Engineer: We have a nanobody and a bacterial thioredoxin-like fold domain-containing protein for it to bind. Both sequences are numbered straight along the chain, so the nanobody's numbers follow no antibody scheme.

Target, the thioredoxin-like protein: MQIKVIGTGCDKCDKLYGNTQEALTELGIEAQLEKVEDLLEIVKLGVMTSPSLMIDGKLVVSGQVVSKDKIKKLLRP

Starting nanobody: QVQLVESGGGLVQAGGSLRLSCAASGFTFSKGQFAWYRQAPGKEREWVAAIGRNPDDTKYADSVKGRFTISRDNAKNTVYLQMNSLKPEDTAVYYCYVLSGSYYWGQGTQVTVSA

A model of the two together, with the target as the first chain:
Amino acid sequence: MQIKVIGTGCDKCDKLYGNTQEALTELGIEAQLEKVEDLLEIVKLGVMTSPSLMIDGKLVVSGQVVSKDKIKKLLRP
Amino acid sequence: QVQLVESGGGLVQAGGSLRLSCAASGFTFSKGQFAWYRQAPGKEREWVAAIGRNPDDTKYADSVKGRFTISRDNAKNTVYLQMNSLKPEDTAVYYCYVLSGSYYWGQGTQVTVSA
């Protein structure tokens, strides 16, 4: 499972990253979690919003911060 | 208040050139990472070119490589898109985009390339 938190230099970006990390820990899910901040890389992902969350190449959160509990639901279909 | 204002669009014959400008205000320009996107009628907005905080850090969509050049002038708070060898397929509204903490769009400028 590859997870990308997309965004740069903002409190919302940091919060989405932290909430994602906590959700993974609480569910016991081992995933590759990375923060993507460089616009040159972000455009290649096809993402136009920040902060955003991508799970296995699918954009699941666009342009907002969501709670740890909402992220848990996104991780468990 | 962040503002991006595009200019330089218009009607041009195929094979011609245009230079678009994006005047930026309301944030520290040197911290911005910029891109140009375009949207043709009935199609999704697509990425065209991007430029990082370092003016040498540029990337282009395959469809425009070798024809378009993105640049920035930090002294004038302006980003440019030089468009050469224009094709009818380049007809679209062109939007300036900036990522600087949050993300922001300009209002767009129309480019029309006639056969």

Engineer: Where does the nanobody sit, and what holds it there?

Analyst: On a patch made from two stretches of the target. One runs from Glu37 to Lys44: acidic Glu37 and Asp38, then a mostly greasy helix with Leu39, Leu40, Ile42 and Val43, ending in basic Lys44. The other is loop, with Thr8, Gly9 and Cys10 near one end and Val47, Met48, Thr49 and Ser50 near the other; Cys13 lies close by. Everything here is computed, structures and outcomes alike: we discuss predicted changes in binding, and nothing has been measured.

In the starting model, the binder's Gln33, in CDR1, hydrogen-bonds to the backbone of Glu37 and Leu39 and lies against Leu39. In CDR2, Ala50 meets Val43, and Lys59 reaches Leu40 and Lys44. In CDR3, Tyr97 covers Leu39 and Met48 and hydrogen-bonds to Met48's backbone, Leu99 rests on Thr8, and Tyr103 lies on Thr49 and Ser50. Framework residues help too: Tyr37 and Trp105 against Met48, Trp47 against Val43.

Engineer: Start with CDR2. K59T swaps a long, charged side chain for a short, neutral one, where Lys59 touches the target's Leu40 and Lys44. Does the K59T variant still hold onto the target as well as before?

Analyst: Yes, and even better, by prediction, so K59T joins the working design. Thr59 keeps contact with Leu40 and Lys44. Elsewhere, the binder's Trp47 gains a hydrogen bond to Val43's backbone, and Leu99 now reaches Leu39. A likely reason is charge: the binder no longer sets a lysine beside the target's own Lys44.

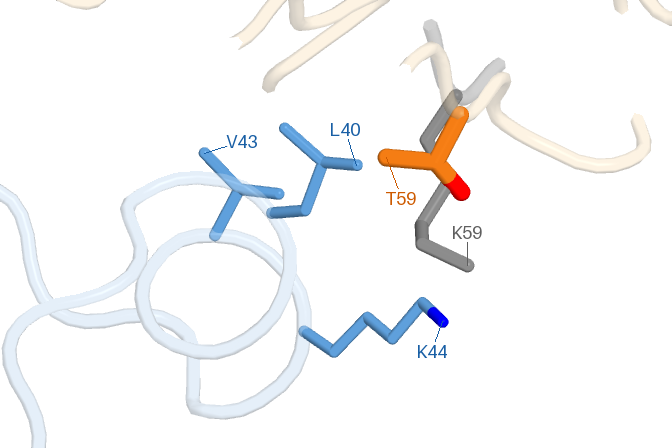
K59T in close-up, with the old side chain gray, the new one orange, and the target's Leu40, Val43 and Lys44 blue. Throughout, dashed lines are the polar contacts of just the one model drawn; only those that persist from model to model count as bonds in the text.

Engineer: Next, CDR3. Y97F removes only a hydroxyl. Tyr97 lies on Leu39 and Met48 and hydrogen-bonds to the backbone of Met48. Does Y97F sacrifice binding strength?

Analyst: Yes, a great deal of it is predicted to go, and the working design stays as it was. The model finds no placement for this mutant that it trusts, so there are no new contacts to read. Phenylalanine keeps the ring but cannot make the side-chain hydrogen bond to Met48, which probably explains much of the loss.

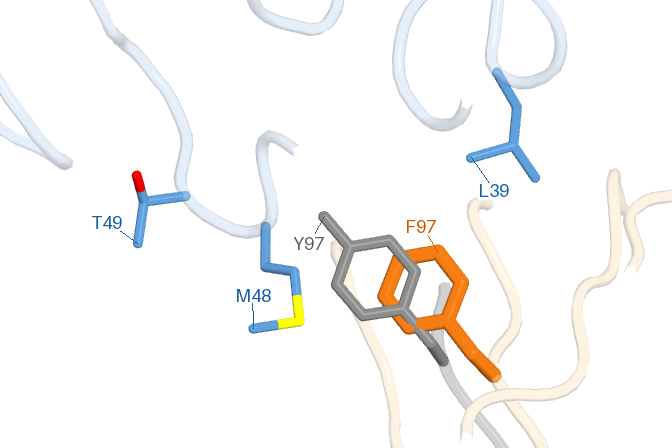
Y97F in close-up, with the target's Leu39, Met48 and Thr49.

Engineer: Then the other CDR3 tyrosine. Y103Q replaces an aromatic ring with a smaller, polar amide, where Tyr103 lies on Thr49 and Ser50. Does Y103Q undermine what the working design already does well against the target?

Analyst: Yes, badly, according to the prediction, and the substitution is dropped. Again the mutant has no reliable modelled position, so its contacts are unknown. Glutamine has no ring to spread over Thr49 and Ser50, and that is the likeliest cause.

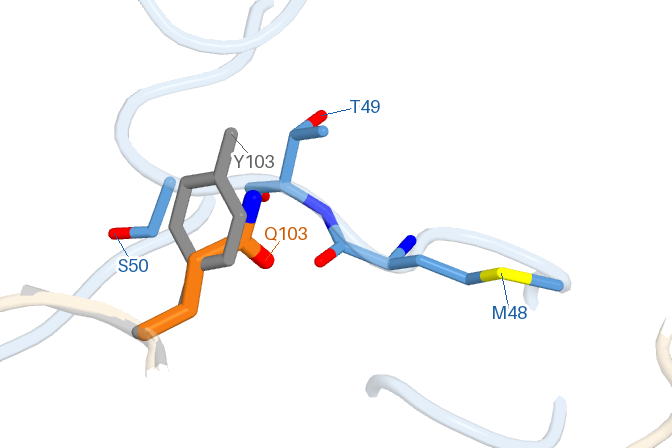
Y103Q laid onto the earlier design's pose, with the target's Met48, Thr49 and Ser50.

Engineer: Y103F at the same place keeps the ring and gives up the hydroxyl. The starting point is still Tyr103 on Thr49 and Ser50. Is the Y103F variant worse at binding than the working design?

Analyst: Yes, far worse in the prediction, so Tyr103 stays. Phe103 still covers Thr49 and Ser50 and adds Met48, while Ala50 picks up Leu40. Against that, Trp47 loses its hydrogen bond to Val43's backbone and Tyr97 loses its packing on Met48. The hydroxyl seems to matter, but the model lists no hydrogen bond from Tyr103 to the target, so its role isn't explained.

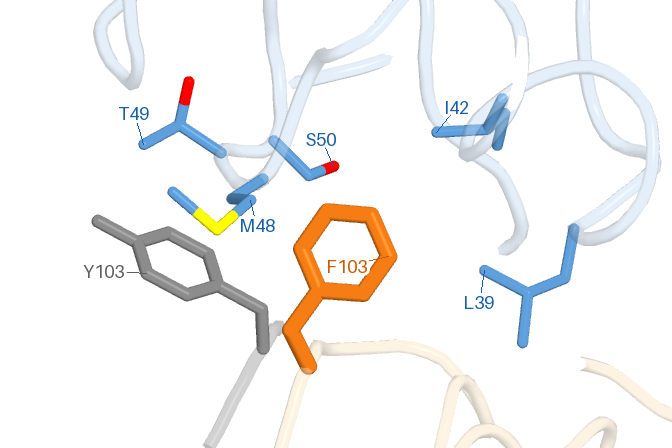
Y103F in close-up, with the target's Leu39, Ile42, Met48, Thr49 and Ser50.

Engineer: A35G in CDR1 is the smallest kind of trim, one methyl group. Ala35 makes only slight contact with Leu39 and Val43. Does the A35G variant still hold onto the target as well as before?

Analyst: No, it is predicted to hold on much less well, and Ala35 is kept. The mutant's pose can't be trusted, so its contacts can't be compared. Glycine makes a chain more flexible, which may loosen this part of the binder, but the slight contacts of Ala35 don't account for so large a drop.

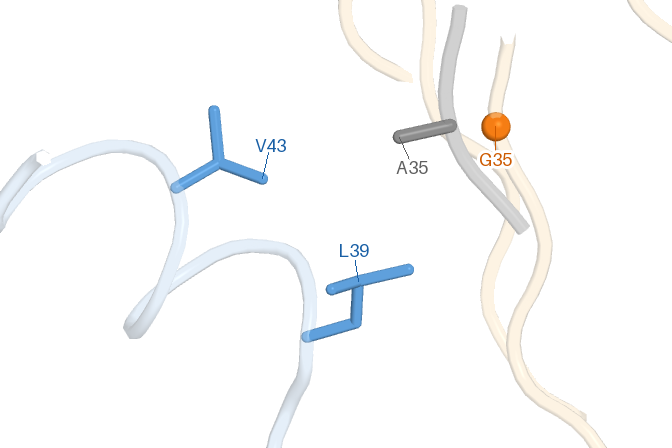
A35G in close-up, with the target's Leu39 and Val43.

Engineer: Back to CDR2, beside the new threonine. T58W puts a large aromatic side chain where Thr58 only grazes Leu40. Does T58W sacrifice binding strength?

Analyst: No, predicted strength improves, and T58W is carried forward with K59T. Surprisingly, Trp58 itself still only grazes Leu40. The listed change is next door, where the binder's Trp47 now also packs against Lys44. The larger side chain may help settle its neighbors, though the contacts give only a partial explanation.

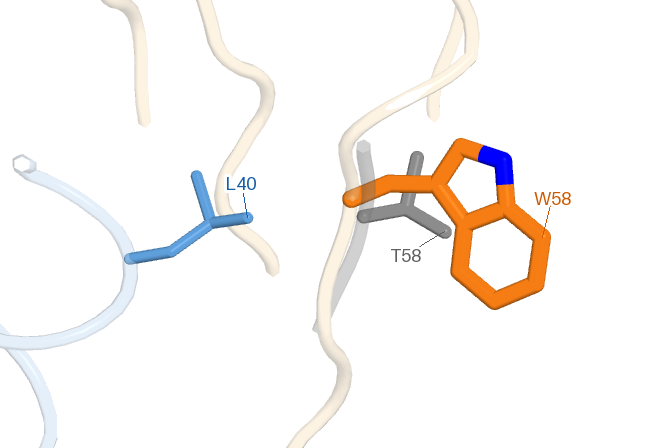
T58W in close-up, with the target's Leu40.

Engineer: S100A is in CDR3, and it trades a hydroxyl for a plain methyl. Ser100 has no lasting contact with the target. Does S100A undermine what the working design does well?

Analyst: No, it keeps pace: the predicted binding is about the same. With nothing gained, the working design keeps Ser100. Ala100 doesn't touch the target either, and the one listed difference is that Leu99 no longer packs on Leu39. A small change at a residue that faces no target surface would be expected to matter little.

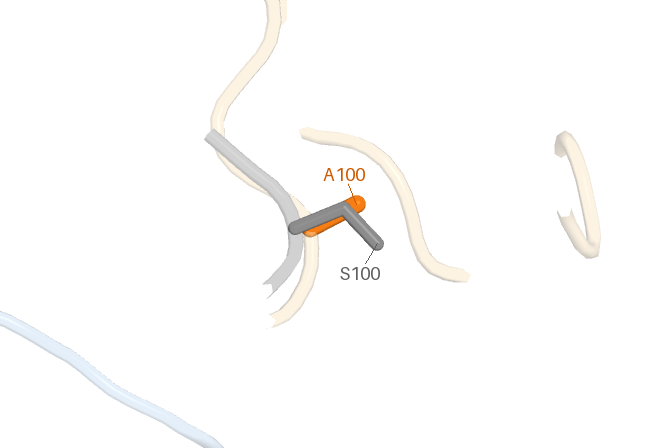
S100A in close-up, where no target residue is close enough to be drawn.

Engineer: Position 103 again, this time with a smaller ring that carries nitrogen. Y103H replaces the tyrosine lying on Thr49 and Ser50. Is the Y103H variant worse at binding than the working design?

Analyst: Yes, much worse by prediction, so the tyrosine remains. His103 makes only light contact with Met48, Thr49 and Ser50. The binder's Tyr97 also loses both its packing on Met48 and its hydrogen bond to that residue's backbone. Histidine's ring is smaller and more polar, so it probably covers this surface less well.

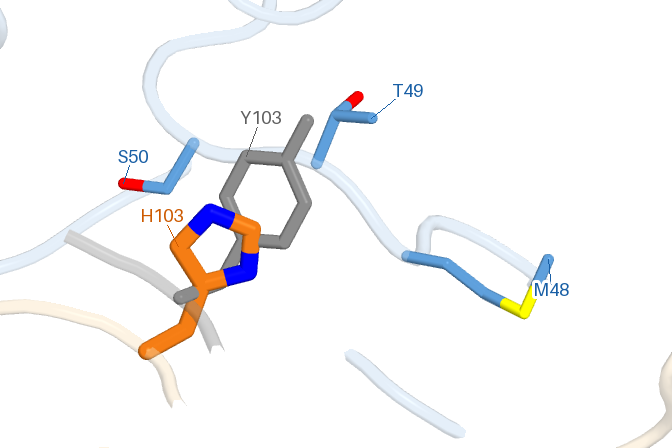
Y103H in close-up, with the target's Met48, Thr49 and Ser50.

Engineer: A50M tests a long, flexible, greasy side chain in CDR2, where little Ala50 sits against Val43. Does the A50M variant still hold onto the target as well as before?

Analyst: No, its predicted hold is far weaker, and Ala50 stays. The model can't settle on a pose for the mutant. Methionine is nonpolar, as is Val43, so polarity isn't an obvious problem. Size is the likelier one: there may be no room for a longer side chain here.

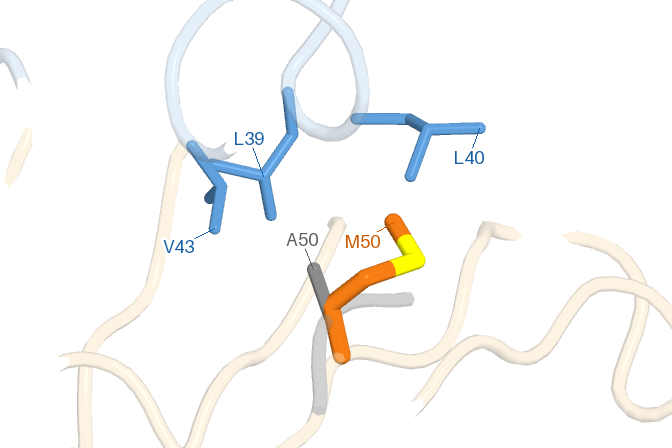
A50M in close-up, with the target's Leu39, Leu40 and Val43.

Engineer: A50I is a more compact, branched alternative at that same contact between Ala50 and Val43. Does A50I sacrifice binding strength?

Analyst: Yes, heavily, in the prediction, and the working design is unchanged. This mutant also lacks a dependable pose. Isoleucine is another nonpolar residue bigger than alanine, so the result fits the same inference about limited space.

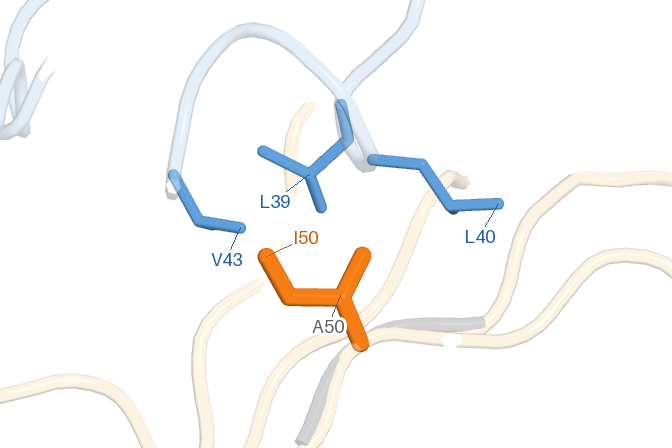
A50I laid onto the earlier design's pose, with the target's Leu39, Leu40 and Val43.

Engineer: In CDR1, Q33L exchanges an amide for a greasy side chain of similar size. Gln33 hydrogen-bonds to the backbone of Glu37 and Leu39 and packs on Leu39. Does Q33L undermine what the working design does well?

Analyst: Yes, severely, as far as the prediction goes, so Gln33 is retained. No trustworthy pose emerges for Leu33. Leucine could in principle still sit against Leu39, but its side chain can't form hydrogen bonds, and losing the two to the target's backbone is the probable cost.

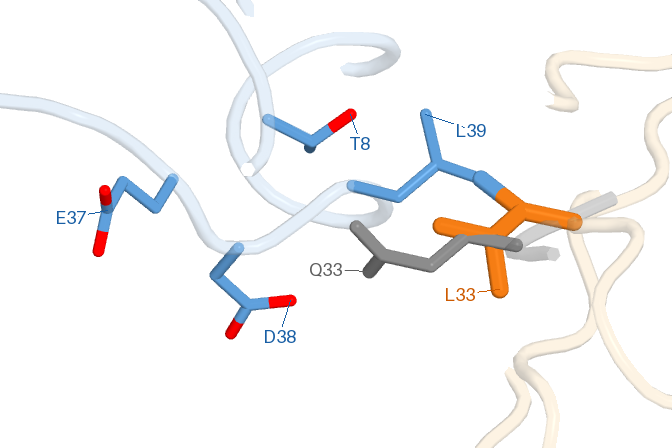
Q33L in close-up, with the target's Thr8, Glu37, Asp38 and Leu39.

Engineer: G101L adds a bulky side chain to CDR3, where Gly101 lies lightly against Thr8, Gly9, Cys10, Cys13 and Ser50. Is the G101L variant worse at binding than the working design?

Analyst: Yes, by a wide margin in the prediction, and the glycine is kept. Despite its size, Leu101 has light contact with only Thr8 and Cys10, and Trp47 loses its packing on Lys44. Perhaps the added bulk doesn't fit where the loop runs so near the target.

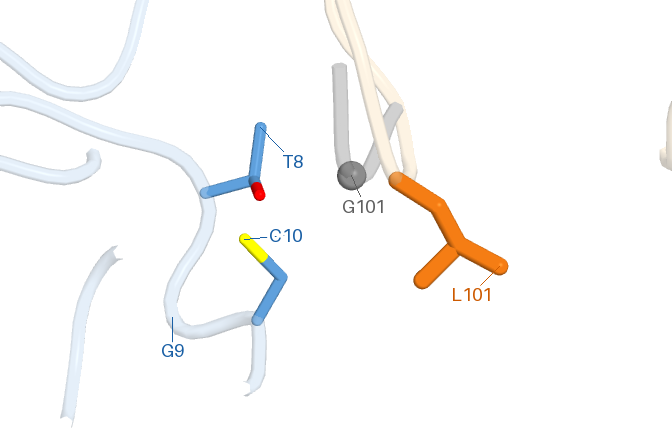
G101L in close-up, with the target's Thr8, Gly9 and Cys10.

Engineer: Tyr97 once more, now with a larger aromatic. Y97W replaces the residue that packs on Leu39 and Met48 and hydrogen-bonds to Met48's backbone. Does the Y97W variant still hold onto the target as well as before?

Analyst: No, predicted binding is far weaker, so Tyr97 stays. The model gives no confident placement for Trp97. Tryptophan is aromatic but bulkier, and it lacks tyrosine's hydroxyl. Together with Y97F, this suggests that a ring alone doesn't meet the need here.

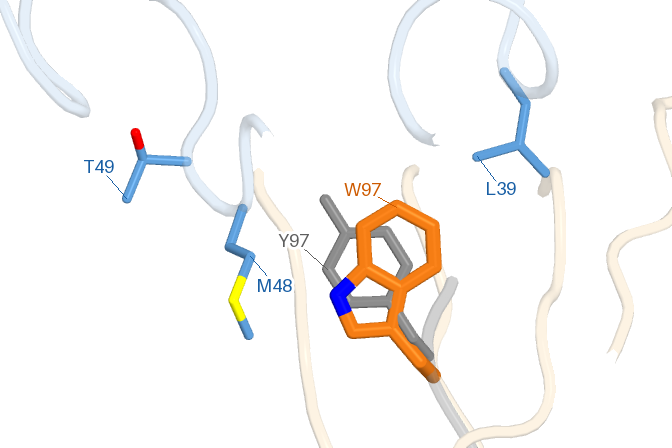
Y97W in close-up, with the target's Leu39, Met48 and Thr49.

Engineer: G52N, in CDR2, gives a bare position a polar side chain. Gly52 just brushes Leu40. Does G52N sacrifice binding strength?

Analyst: No, strength improves in the prediction, and G52N joins K59T and T58W in the working design. Asn52 hydrogen-bonds to the target's Asp38 and packs on Leu40. Leu99 no longer packs on Leu39, but the exchange still comes out ahead. An uncharged, polar amide is a natural partner for an acidic residue, which likely accounts for the gain.

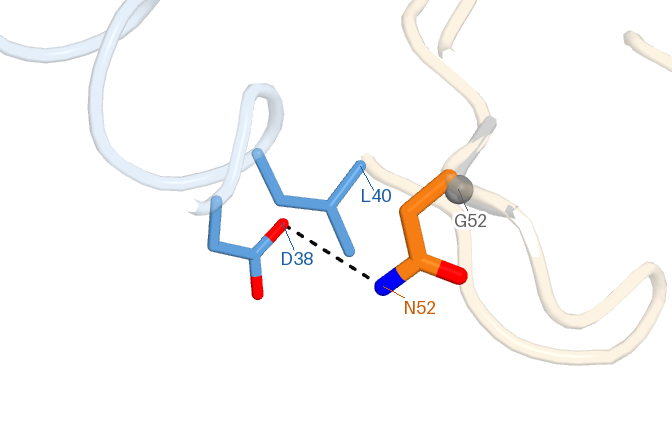
G52N in close-up, with the target's Asp38 and Leu40.

Engineer: One more look at position 103: Y103D puts a small, negatively charged side chain where Tyr103 lies on Thr49 and Ser50. Does Y103D undermine what the working design does well?

Analyst: Yes, strongly, by prediction, and it is not adopted. Asp103 still touches Thr49 and Ser50 and even hydrogen-bonds to Ser50's backbone. But Tyr97 loses its packing on Met48 and its hydrogen bond there. The new bond evidently doesn't make up for the missing aromatic ring.

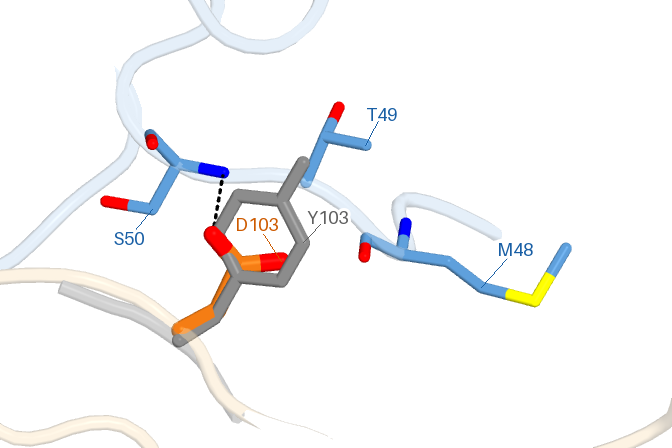
Y103D in close-up, with the target's Met48, Thr49 and Ser50.

Engineer: L99H, in CDR3, turns a greasy side chain into a polar ring. In the working design Leu99 has light contacts with Thr8, Glu37, Leu39, Ile42 and Ser50. Is the L99H variant worse at binding than the working design?

Analyst: Yes, far worse in the prediction, so Leu99 remains. His99 has no pose worth interpreting. Histidine is more polar than leucine and probably suits a spot near Leu39 and Ile42 less well.

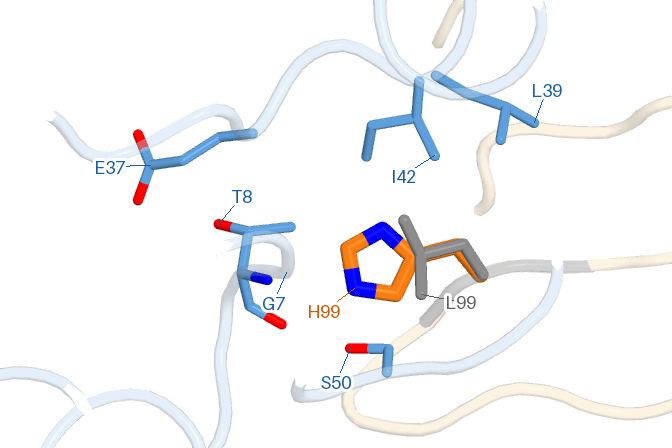
L99H laid onto the earlier design's pose, with the target's Gly7, Thr8, Glu37, Leu39, Ile42 and Ser50.

Engineer: Where does that leave the design?

Analyst: The best is the starting nanobody with K59T, T58W and G52N, predicted to bind far better than the original. All three substitutions are in CDR2.

Final nanobody: QVQLVESGGGLVQAGGSLRLSCAASGFTFSKGQFAWYRQAPGKEREWVAAINRNPDDWTYADSVKGRFTISRDNAKNTVYLQMNSLKPEDTAVYYCYVLSGSYYWGQGTQVTVSA

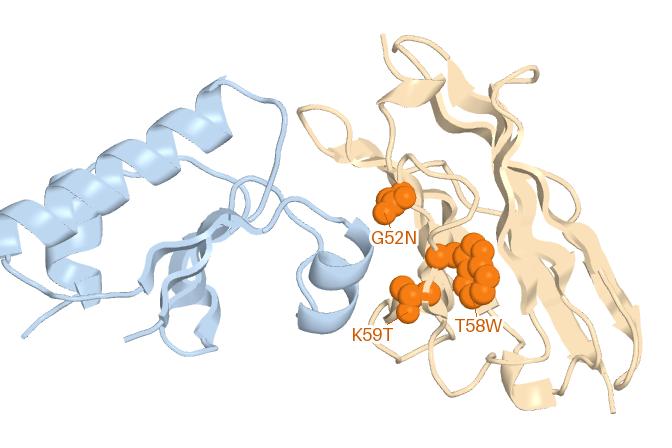
The whole final complex, with the target pale blue, the binder pale orange, and the side chains that differ from the start shown as orange spheres.

Engineer: So what does this target want from a binder?

Analyst: The predictions favor a few exacting positions, with room for improvement around them. At 97 they favor tyrosine, which offers both a ring for Leu39 and Met48 and a hydrogen bond to Met48's backbone; neither phenylalanine nor tryptophan replaces it. At 103 they favor tyrosine again, over Thr49 and Ser50. Phenylalanine, histidine, glutamine and aspartate all fall far short, so neither a ring nor a polar group is enough by itself, though the hydroxyl's exact job is unclear.

At 33, an amide that can hydrogen-bond to the backbone of Glu37 and Leu39 is preferred to a greasy leucine. Position 50, facing Val43, appears to need something small, and methionine and isoleucine are best avoided. Alanine at 35 and glycine at 101 also look worth leaving alone, as does leucine at 99, though each was tested with just one replacement.

The gains come from the CDR2 edge, near Asp38, Leu40 and Lys44. There the predictions favor asparagine at 52 to meet Asp38, a short neutral threonine at 59 rather than a lysine beside Lys44, and tryptophan at 58, whose benefit is the least explained. Position 100, away from the target, seems indifferent to losing its hydroxyl. The general lesson is to keep the tyrosines and the amide, avoid bulk where the fit is close, and look to the edges for unmet charge and polarity.